Student: The target is an HTH cro/C1-type domain-containing protein from Alphaproteobacteria: MSKDEFRQLRANLGMSRIECAKYLGLSSAEDIILFENGTSDIKPEYTKILAVLDSKIETAVILEVDLFSQSAERNVILVRFLTDDEFALYEPEFFDELGSASVHGAFVRRTKRAIERIGGEVTVAYMDSEFYQTWLSVNDFDDSREIRVTWVRQQIRGLAK

The starting binder is a nanobody: QVQLQESGGGLVQAGGSLKLSCTASGLTISDISVGWFRQIARKKREFVASISSSNGRTNYLDSVKGRFIISRDDAKNTLYLQMNSLKPEDTAVYYCAALTFMAEGINSEDLGYWGQGTQVTVSS

Modelled complex:
């Protein structure tokens, strides 16, 4: 893989150089800089790891677009996370698979573009941990994925009004 | 284009076993996390089991842990649920699902990619 192809693959995944180095098990962002400026050779094992991740994201995008095309709903809200800590807190399984909130953001961005291409209207919302935790307390709910879905739907209805 | 087809449901006595299958087409099952959900009549679908695409990690609903075993055969592009020691409360329509990275989606009853479902009925 060329240095330019490597840089483009990293960018498509939404990774900073620091995040990419961490995902590949490398010491620092400097290792990535040396790949992308052509100073160091890019081992095929690194390009394979990133290509596998890109394929997983693309598969997930394809499924979401297919699901949207079968739905009567034309307005979609996609949720993303501002920080790795929030992402890991609320979606630890996604964090384990994707490695960072930025990579999940790439999934969200690619899904948004694909849905818009076929006539959908997409709003991207960030998880607001302080508001959500206050809402849990007011309603005497424990955090769960099911309760987070309920909360997001209430935010969507509030935004639509 | 993408299809999930469940099979293996049926009527079984309490304490019995069934093995559910879900065959995928248009989707490589090893590329994405997959799982089983069930719907008891007039209730929301509930999570039963999942298997992660990244490391094969499994997760189970507490009430089925130790009785149900999720597995997959990547060569056959098929997900399985081995259900042992079945109880009448396990009676439901069982759905195979592909699990994307969609956080807090719109209306969970309308979101998610599901098969058609297979009925499991456990008689006492």
């Amino acid at each position: 893989m060329s240095k330019d192809e490597f840089r483009q693959l990293r960018a498509n995944l939404g990774m900073s150089r620091i995040e990419c180095a961490k995902y590949l098990g490398l010491s620092s962002a400097e290792d990535i800089i040396l790949f992308e400026n052509g100073t160091s050779d890019i081992k095929p094992e690194y390009t394979k790891i990133l290509a596998v991740l890109d394929s997983k994201i693309e598969t997930a995008v394809i499924l979401e677009v297919d699901l949207f095309s079968q739905s009567a709903e034309r307005n979609v809200i996609l949720v993303r996370f501002l920080t790795d800590d929030e992402f890991a807190l609320y979606e630890p399984e996604f964090f384990d698979e994707l490695g960072s909130a930025s990579v999940h953001g790439a999934f969200v961005r690619r899904t948004k573009r694909a849905i818009e291409r076929i006539g959908g209207e997409v709003t991207v919302a960030y998880m607001d941990s302080e508001f959500y935790q206050t809402w849990l307390s007011v309603n005497d709910f424990d955090d769960s994925r099911e309760i987070r879905v309920t909360w997001v739907r209430q935010q969507i209805r509030g935004l639509a009004k | 284009q993408v299809q999930l087809q469940e099979s293996g449901g049926g009527l079984v006595q309490a304490g019995g076993s069934l093995k559910l299958s879900c065959t995928a087409s248009g989707l490589t099952i090893s590329d994405i996390s997959v799982g089983w959900f069930r719907q008891i009549a007039r209730k929301k679908r509930e999570f039963v089991a999942s298997i992660s695409s990244s490391n094969g990690r499994t997760n189970y609903l507490d009430s089925v842990k130790g009785r149900f075993i999720i597995s997959r055969d990547d060569a056959k592009n098929t997900l399985y649920l081995q259900m042992n020691s079945l109880k009448p409360e396990d009676t439901a329509v069982y759905y195979c699902a592909a699990l994307t990275f969609m956080a807090e989606g719109i209306n969970s009853e309308d979101l998610g990619y599901w098969g058609q479902g297979t009925q499991v009925t456990v008689s006492s």

Where do they meet?

Tutor: Every structure and outcome here is computed, with nothing measured in a lab. The site is mostly helical, with nonpolar target residues such as A60, L63, F94 and F107 alongside acidic E64, D66, D96 and E97. The binder's CDR3 places F101 among the nonpolar side chains, while serines in CDR1 and CDR2 hydrogen-bond to target E97.

Student: What happens with L27K and S52D in the binder?

Tutor: The calculation strongly disfavors this variant relative to the start. Binder L27 lay against target L63, and binder S52 hydrogen-bonded to target E97. No reliable pose emerges, but a charge beside a leucine, or an acid beside another acid, could be responsible.

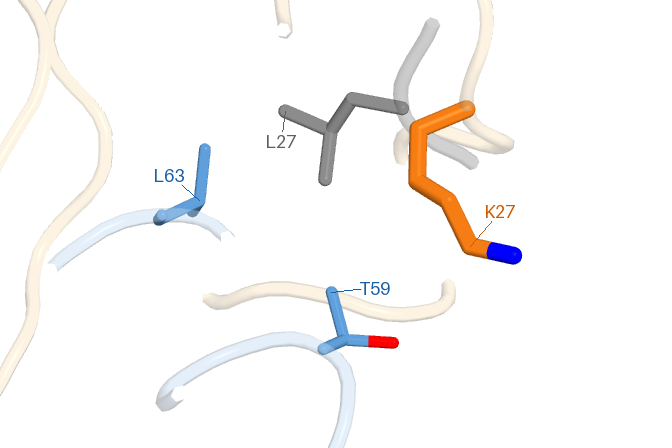
L27K overlaid on the earlier pose near target T59 and L63, with the old side chain gray, the new one orange and target residues blue. The close-ups each come from a single predicted structure, whose polar contacts are dashed; the text follows the consensus of the predictions, so the two can differ.

Student: And S53I with S108N?

Tutor: That scores far below the start. Binder S53 in CDR2 held target E97 through side-chain and backbone hydrogen bonds, whereas S108 in CDR3 only grazed target V149. The variant cannot be placed confidently. Losing the S53 hydroxyl is a plausible cause, though neither mutation is isolated.

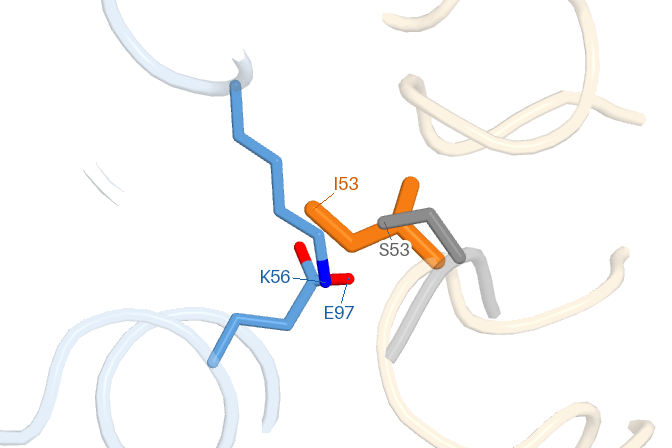
S53I overlaid on the earlier pose, with target K56 and E97.

Student: What about S33R with L111N?

Tutor: Predicted affinity rises sharply, making this the best design so far. In CDR1, serine's hydrogen bond to target E97 gives way to an arginine salt bridge with target E93. A long, positive side chain seems suited to this acidic patch. In CDR3, N111 brushes target E64 and R145, where leucine had no lasting contact. Binder S53 and S54 also gain hydrogen bonds to target K56. Both mutations are carried forward and share the credit.

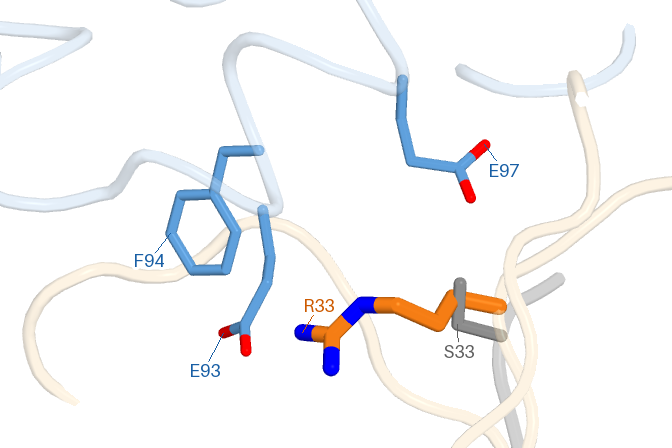
S33R with target E93, F94 and E97.

Student: What do I32L and N59Y do on that background?

Tutor: They are predicted to be tolerated, with essentially no change, and are not kept. Binder L32 retains isoleucine's contacts with target T59 and A60 and adds L63. In CDR2, Y59 gives up asparagine's hydrogen bond to target E93 and merely skims D96. The gains and losses may cancel.

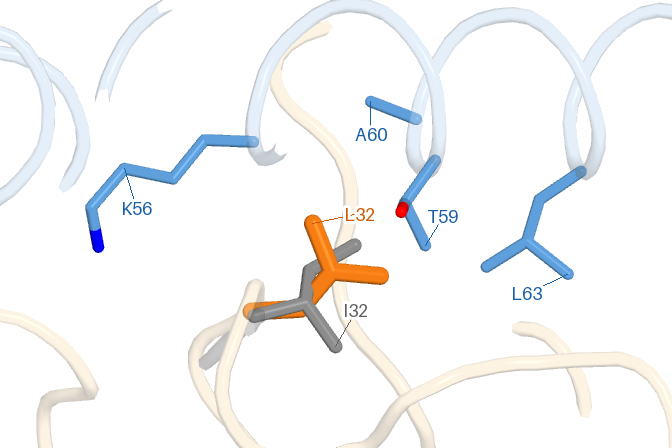
I32L with target K56, T59, A60 and L63.

Student: How about D31N with T100S?

Tutor: This variant is predicted to bind much more weakly than the best design so far. Binder N31 keeps the hydrogen bond to target S55 and adds one to T59. In CDR3, S100 still bonds to target E64 and gains a backbone bond to R145, but loses threonine's packing against target A60, L63 and E64. Binder F101 also loses its backbone bond to target H104. Those losses may outweigh the gains in this combination.

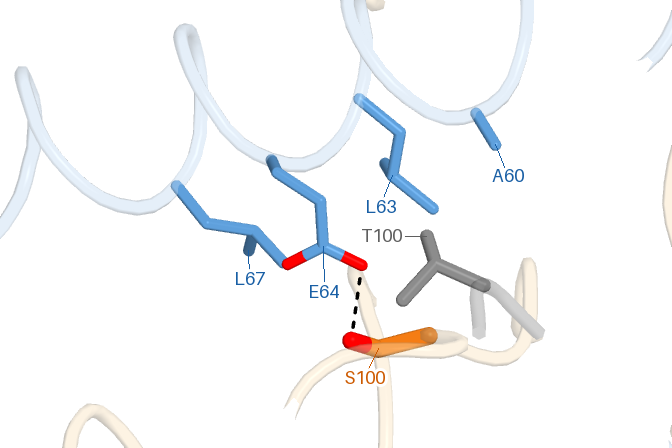
T100S with target A60, L63, E64 and L67.

Student: And N55S with F101R?

Tutor: Predicted affinity falls steeply. Binder N55 hardly reached target D96, but binder F101 nestled among target A60, F94, E97, L98 and F107. There is no dependable new pose, though burying arginine's charge in that largely nonpolar pocket would probably be costly.

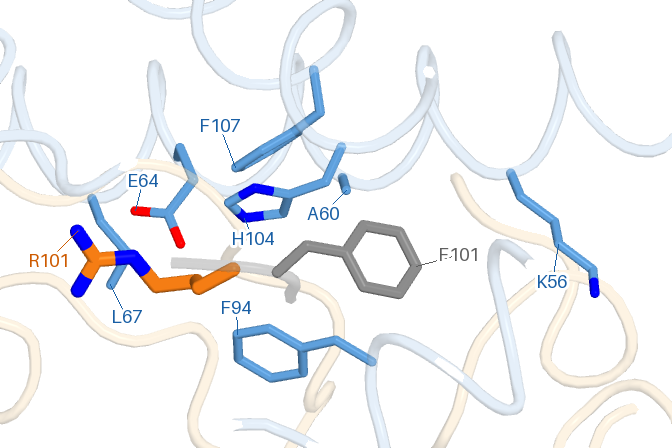
F101R overlaid on the earlier pose, with target residues including A60, F94, H104 and F107.

Student: What comes of I106T with G112S?

Tutor: This CDR3 pair is predicted to be very damaging. Binder I106 rested on target L67, F68 and V76, while the smaller, more polar threonine meets target E146 instead. Binder position 112 grazes target L67 either way, so lost hydrophobic packing is the likelier explanation.

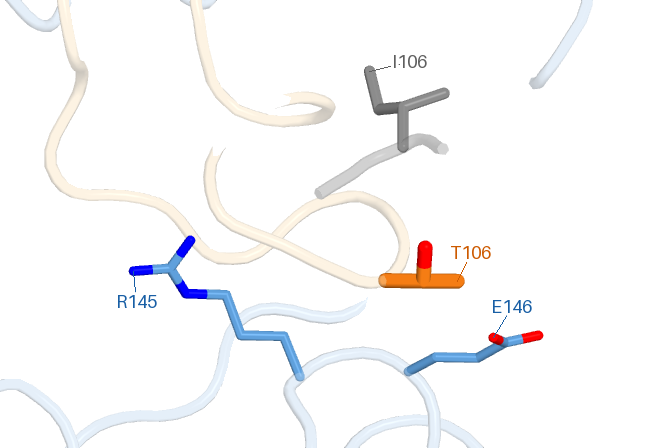
I106T with target R145 and E146, the old binder overlaid on the new pose.

Student: What if T100S is paired with G112Y?

Tutor: The calculation favors this variant, and it becomes the best design so far. The pose shifts. Where glycine skimmed target L67, binder Y112 lies against target E93 and hydrogen-bonds to it. Binder S100 keeps target L63, lets go of A60 and E64, and gains a backbone bond to R145. Serine appeared in a disfavored pair too, so its effect cannot be judged apart from its partner's. Both mutations are kept.

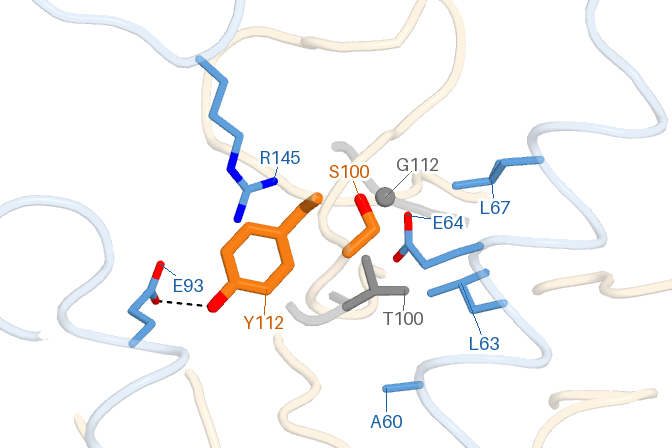
T100S and G112Y with target A60, L63, E64, L67, E93 and R145.

Student: From there, what about R33N with L99S?

Tutor: It scores far below the best design so far. In the shifted pose, binder R33 formed salt bridges with target D96 and E97, and L99 in CDR3 leaned on target E93 and F94. The variant's placement is uncertain, but both replacements are shorter and neutral, so lost charge pairing and lost packing could each contribute.

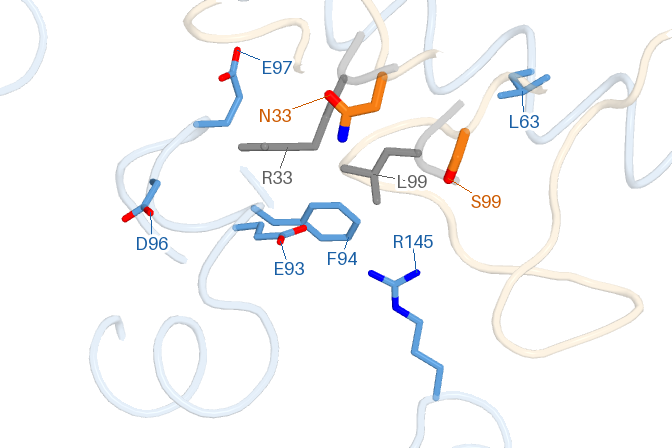
R33N and L99S with target residues including E93, F94, D96 and E97.

Student: And S100N with Y113S?

Tutor: Much weaker binding is predicted, with no trustworthy pose. Binder S100 sat against target L63, and Y113 in CDR3 covered target L63 and L67. Serine cannot supply a ring's broad surface for those leucines, and asparagine may fit poorly at binder position 100.

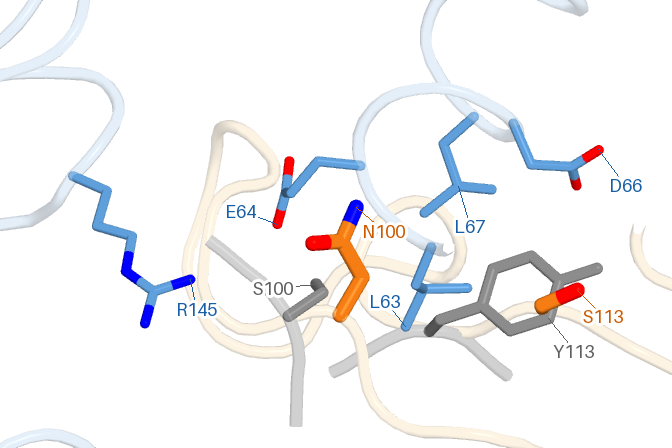
S100N and Y113S with target L63, E64, D66, L67 and R145.

Student: How does S100N fare with N111G?

Tutor: It is strongly disfavored as well. Binder N100 loses serine's contacts with target L63 and R145 and only brushes F94. Binder G111 loses asparagine's hydrogen bond to target R145, and binder F101 comes away from target L78, E91 and H104. Both S100N variants do poorly, which suggests limited room there, although each has another mutation that could explain it.

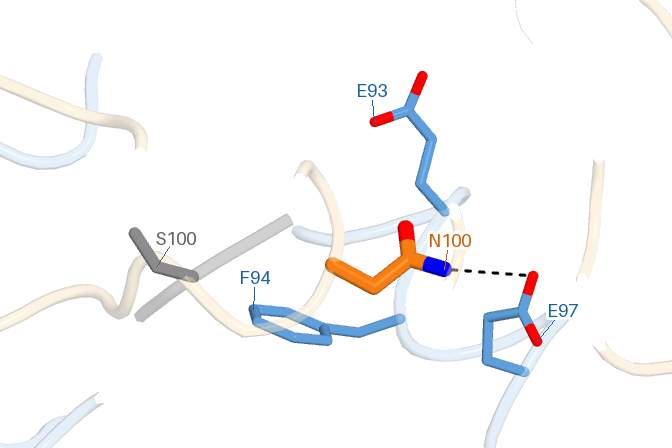
S100N with target E93, F94 and E97, the old binder overlaid on the new pose.

Student: What about S52T and R57K in CDR2?

Tutor: Predicted affinity falls. Binder position 52 makes only glancing contact with target E97 before and after. Binder R57, however, had a salt bridge with target D96, and lysine finds no stable partner. The charge is unchanged, so arginine's reach and branched tip may be what count.

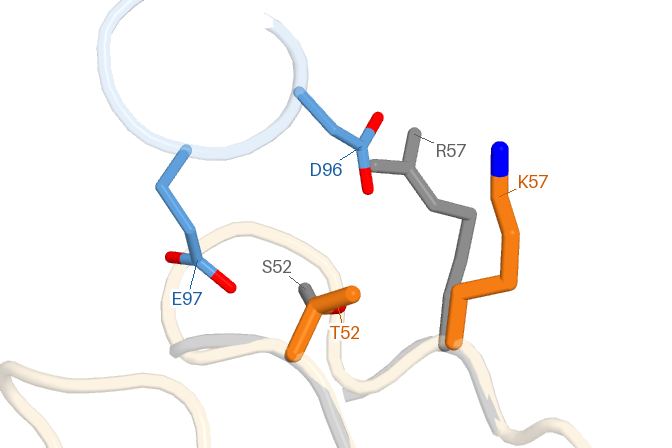
S52T and R57K with target D96 and E97.

Student: And F101W with Y113N?

Tutor: That pair is predicted to be highly damaging. Binder F101 contacted target L78, E91, F94, H104 and F107. Tryptophan keeps F94 and F107 but otherwise meets target K56, A60, E97 and L98, losing the backbone bond to R145. Binder N113 still touches target L63 and L67 and adds a hydrogen bond to D66. These contacts do not readily explain so large a drop.

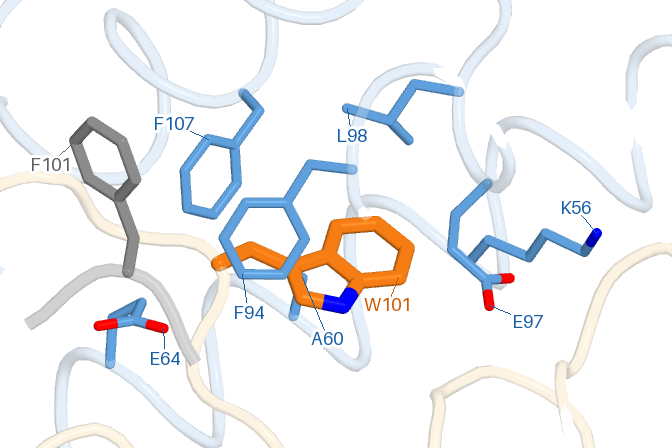
F101W with target residues including A60, F94, L98 and F107.

Student: What do L27Y and S53L do?

Tutor: They score far below the best design so far, and the pose is unresolved. Binder L27 touched target T59, while binder S53 hydrogen-bonded to target K56 and E97. As with S53I, a larger nonpolar side chain replaces a hydroxyl beside charged residues, which probably hurts. Tyrosine's bulk might also contribute.

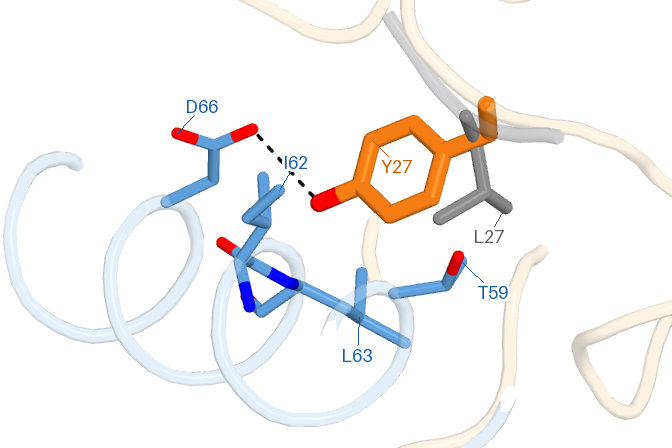
L27Y with target T59, I62, L63 and D66.

Student: How about G26S with Y112D?

Tutor: The calculation heavily disfavors them. In CDR1, position 26 loses only a faint contact with target I62. Binder D112 gives up tyrosine's packing and hydrogen bond with target E93 and just grazes L67 as the pose shifts. A short, negative side chain seems a poor substitute beside a glutamate.

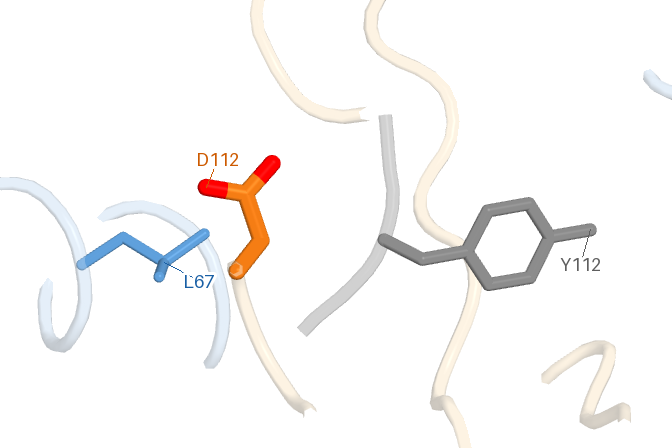
Y112D with target L67, the old binder overlaid on the new pose.

Student: And F101R with N111Y?

Tutor: This variant is predicted to bind far more weakly. Binder F101 lay against aromatic target residues including F94 and F107, and binder N111 hydrogen-bonded to target R145. Neither F101R variant yields a credible pose, which supports the idea that this pocket resists a charge, without isolating that mutation.

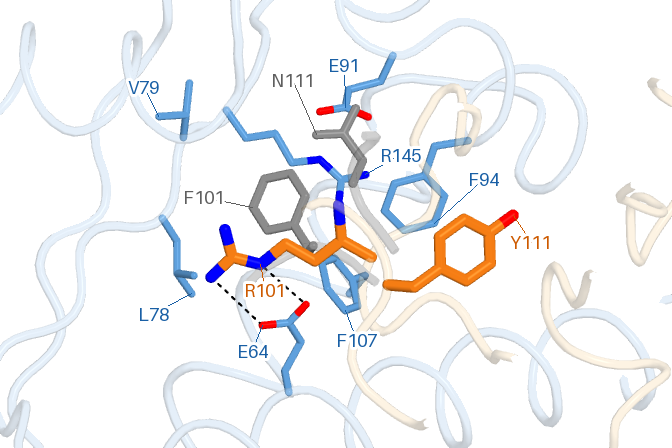
F101R and N111Y with target residues including L78, F94, F107 and R145.

Student: What happens with L99K and N107R?

Tutor: Predicted affinity rises, and both CDR3 mutations are kept. Binder N107 rested on target R145 and E146, whereas arginine forms a salt bridge with target E64. Binder K99 preserves leucine's contact with target F94, presumably through its hydrocarbon stem, though its charge lies near the positive target R145. The pose shifts, with binder I32 regaining target T59 and A60, and binder R33 trading its salt bridge with target D96 for one with E93. The new charge pairing and restored packing may outweigh the repulsion.

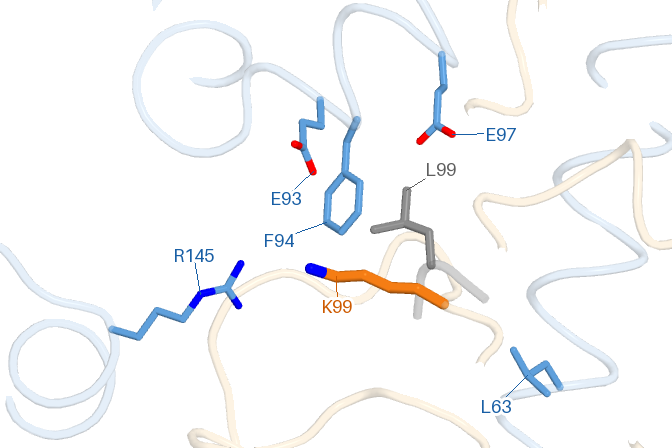
L99K with target L63, E93, F94, E97 and R145.

Student: Which design is best overall?

Tutor: That one, which is predicted to bind much more tightly than the start and has a confidently modelled interface. It carries S33R, L99K, S100 from T100S, N107R, L111N and G112Y: QVQLQESGGGLVQAGGSLKLSCTASGLTISDIRVGWFRQIARKKREFVASISSSNGRTNYLDSVKGRFIISRDDAKNTLYLQMNSLKPEDTAVYYCAAKSFMAEGIRSEDNYYWGQGTQVTVSS

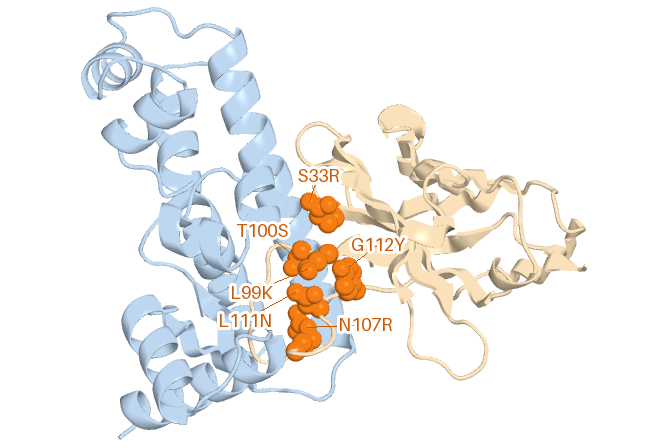
The final complex, with the target pale blue, the binder pale orange and side chains that differ from the start as orange spheres.

Student: So what does this target want from a binder?

Tutor: The predictions favor a nonpolar core bordered by positive and hydrogen-bonding side chains. Binder F101 fills the pocket lined by target I57, A60, F94, L98 and F107, with a small hydroxyl-bearing residue beside it at binder position 100. Binder I32 covers target T59 and A60, binder M102 meets target L78, and binder Y113 spreads its ring over target L63 and L67.

Around that core, they favor arginines facing acids: binder R33 with target E93 and E97, binder R57 with target D96, and binder R107 with target E64. Binder S53 supplies a compact hydrogen-bonding partner for target E97. Binder N111 and Y112 arrive in favored pairs, but neither is a main contact in the final pose.

The predictions argue against arginine at binder position 101, bulky nonpolar residues at 53, asparagine at 100, new acids at 52 or 112, shorter replacements for R33 or R57, and removing the ring at 113. Because every variant changes two residues, each of these single-position preferences remains an inference.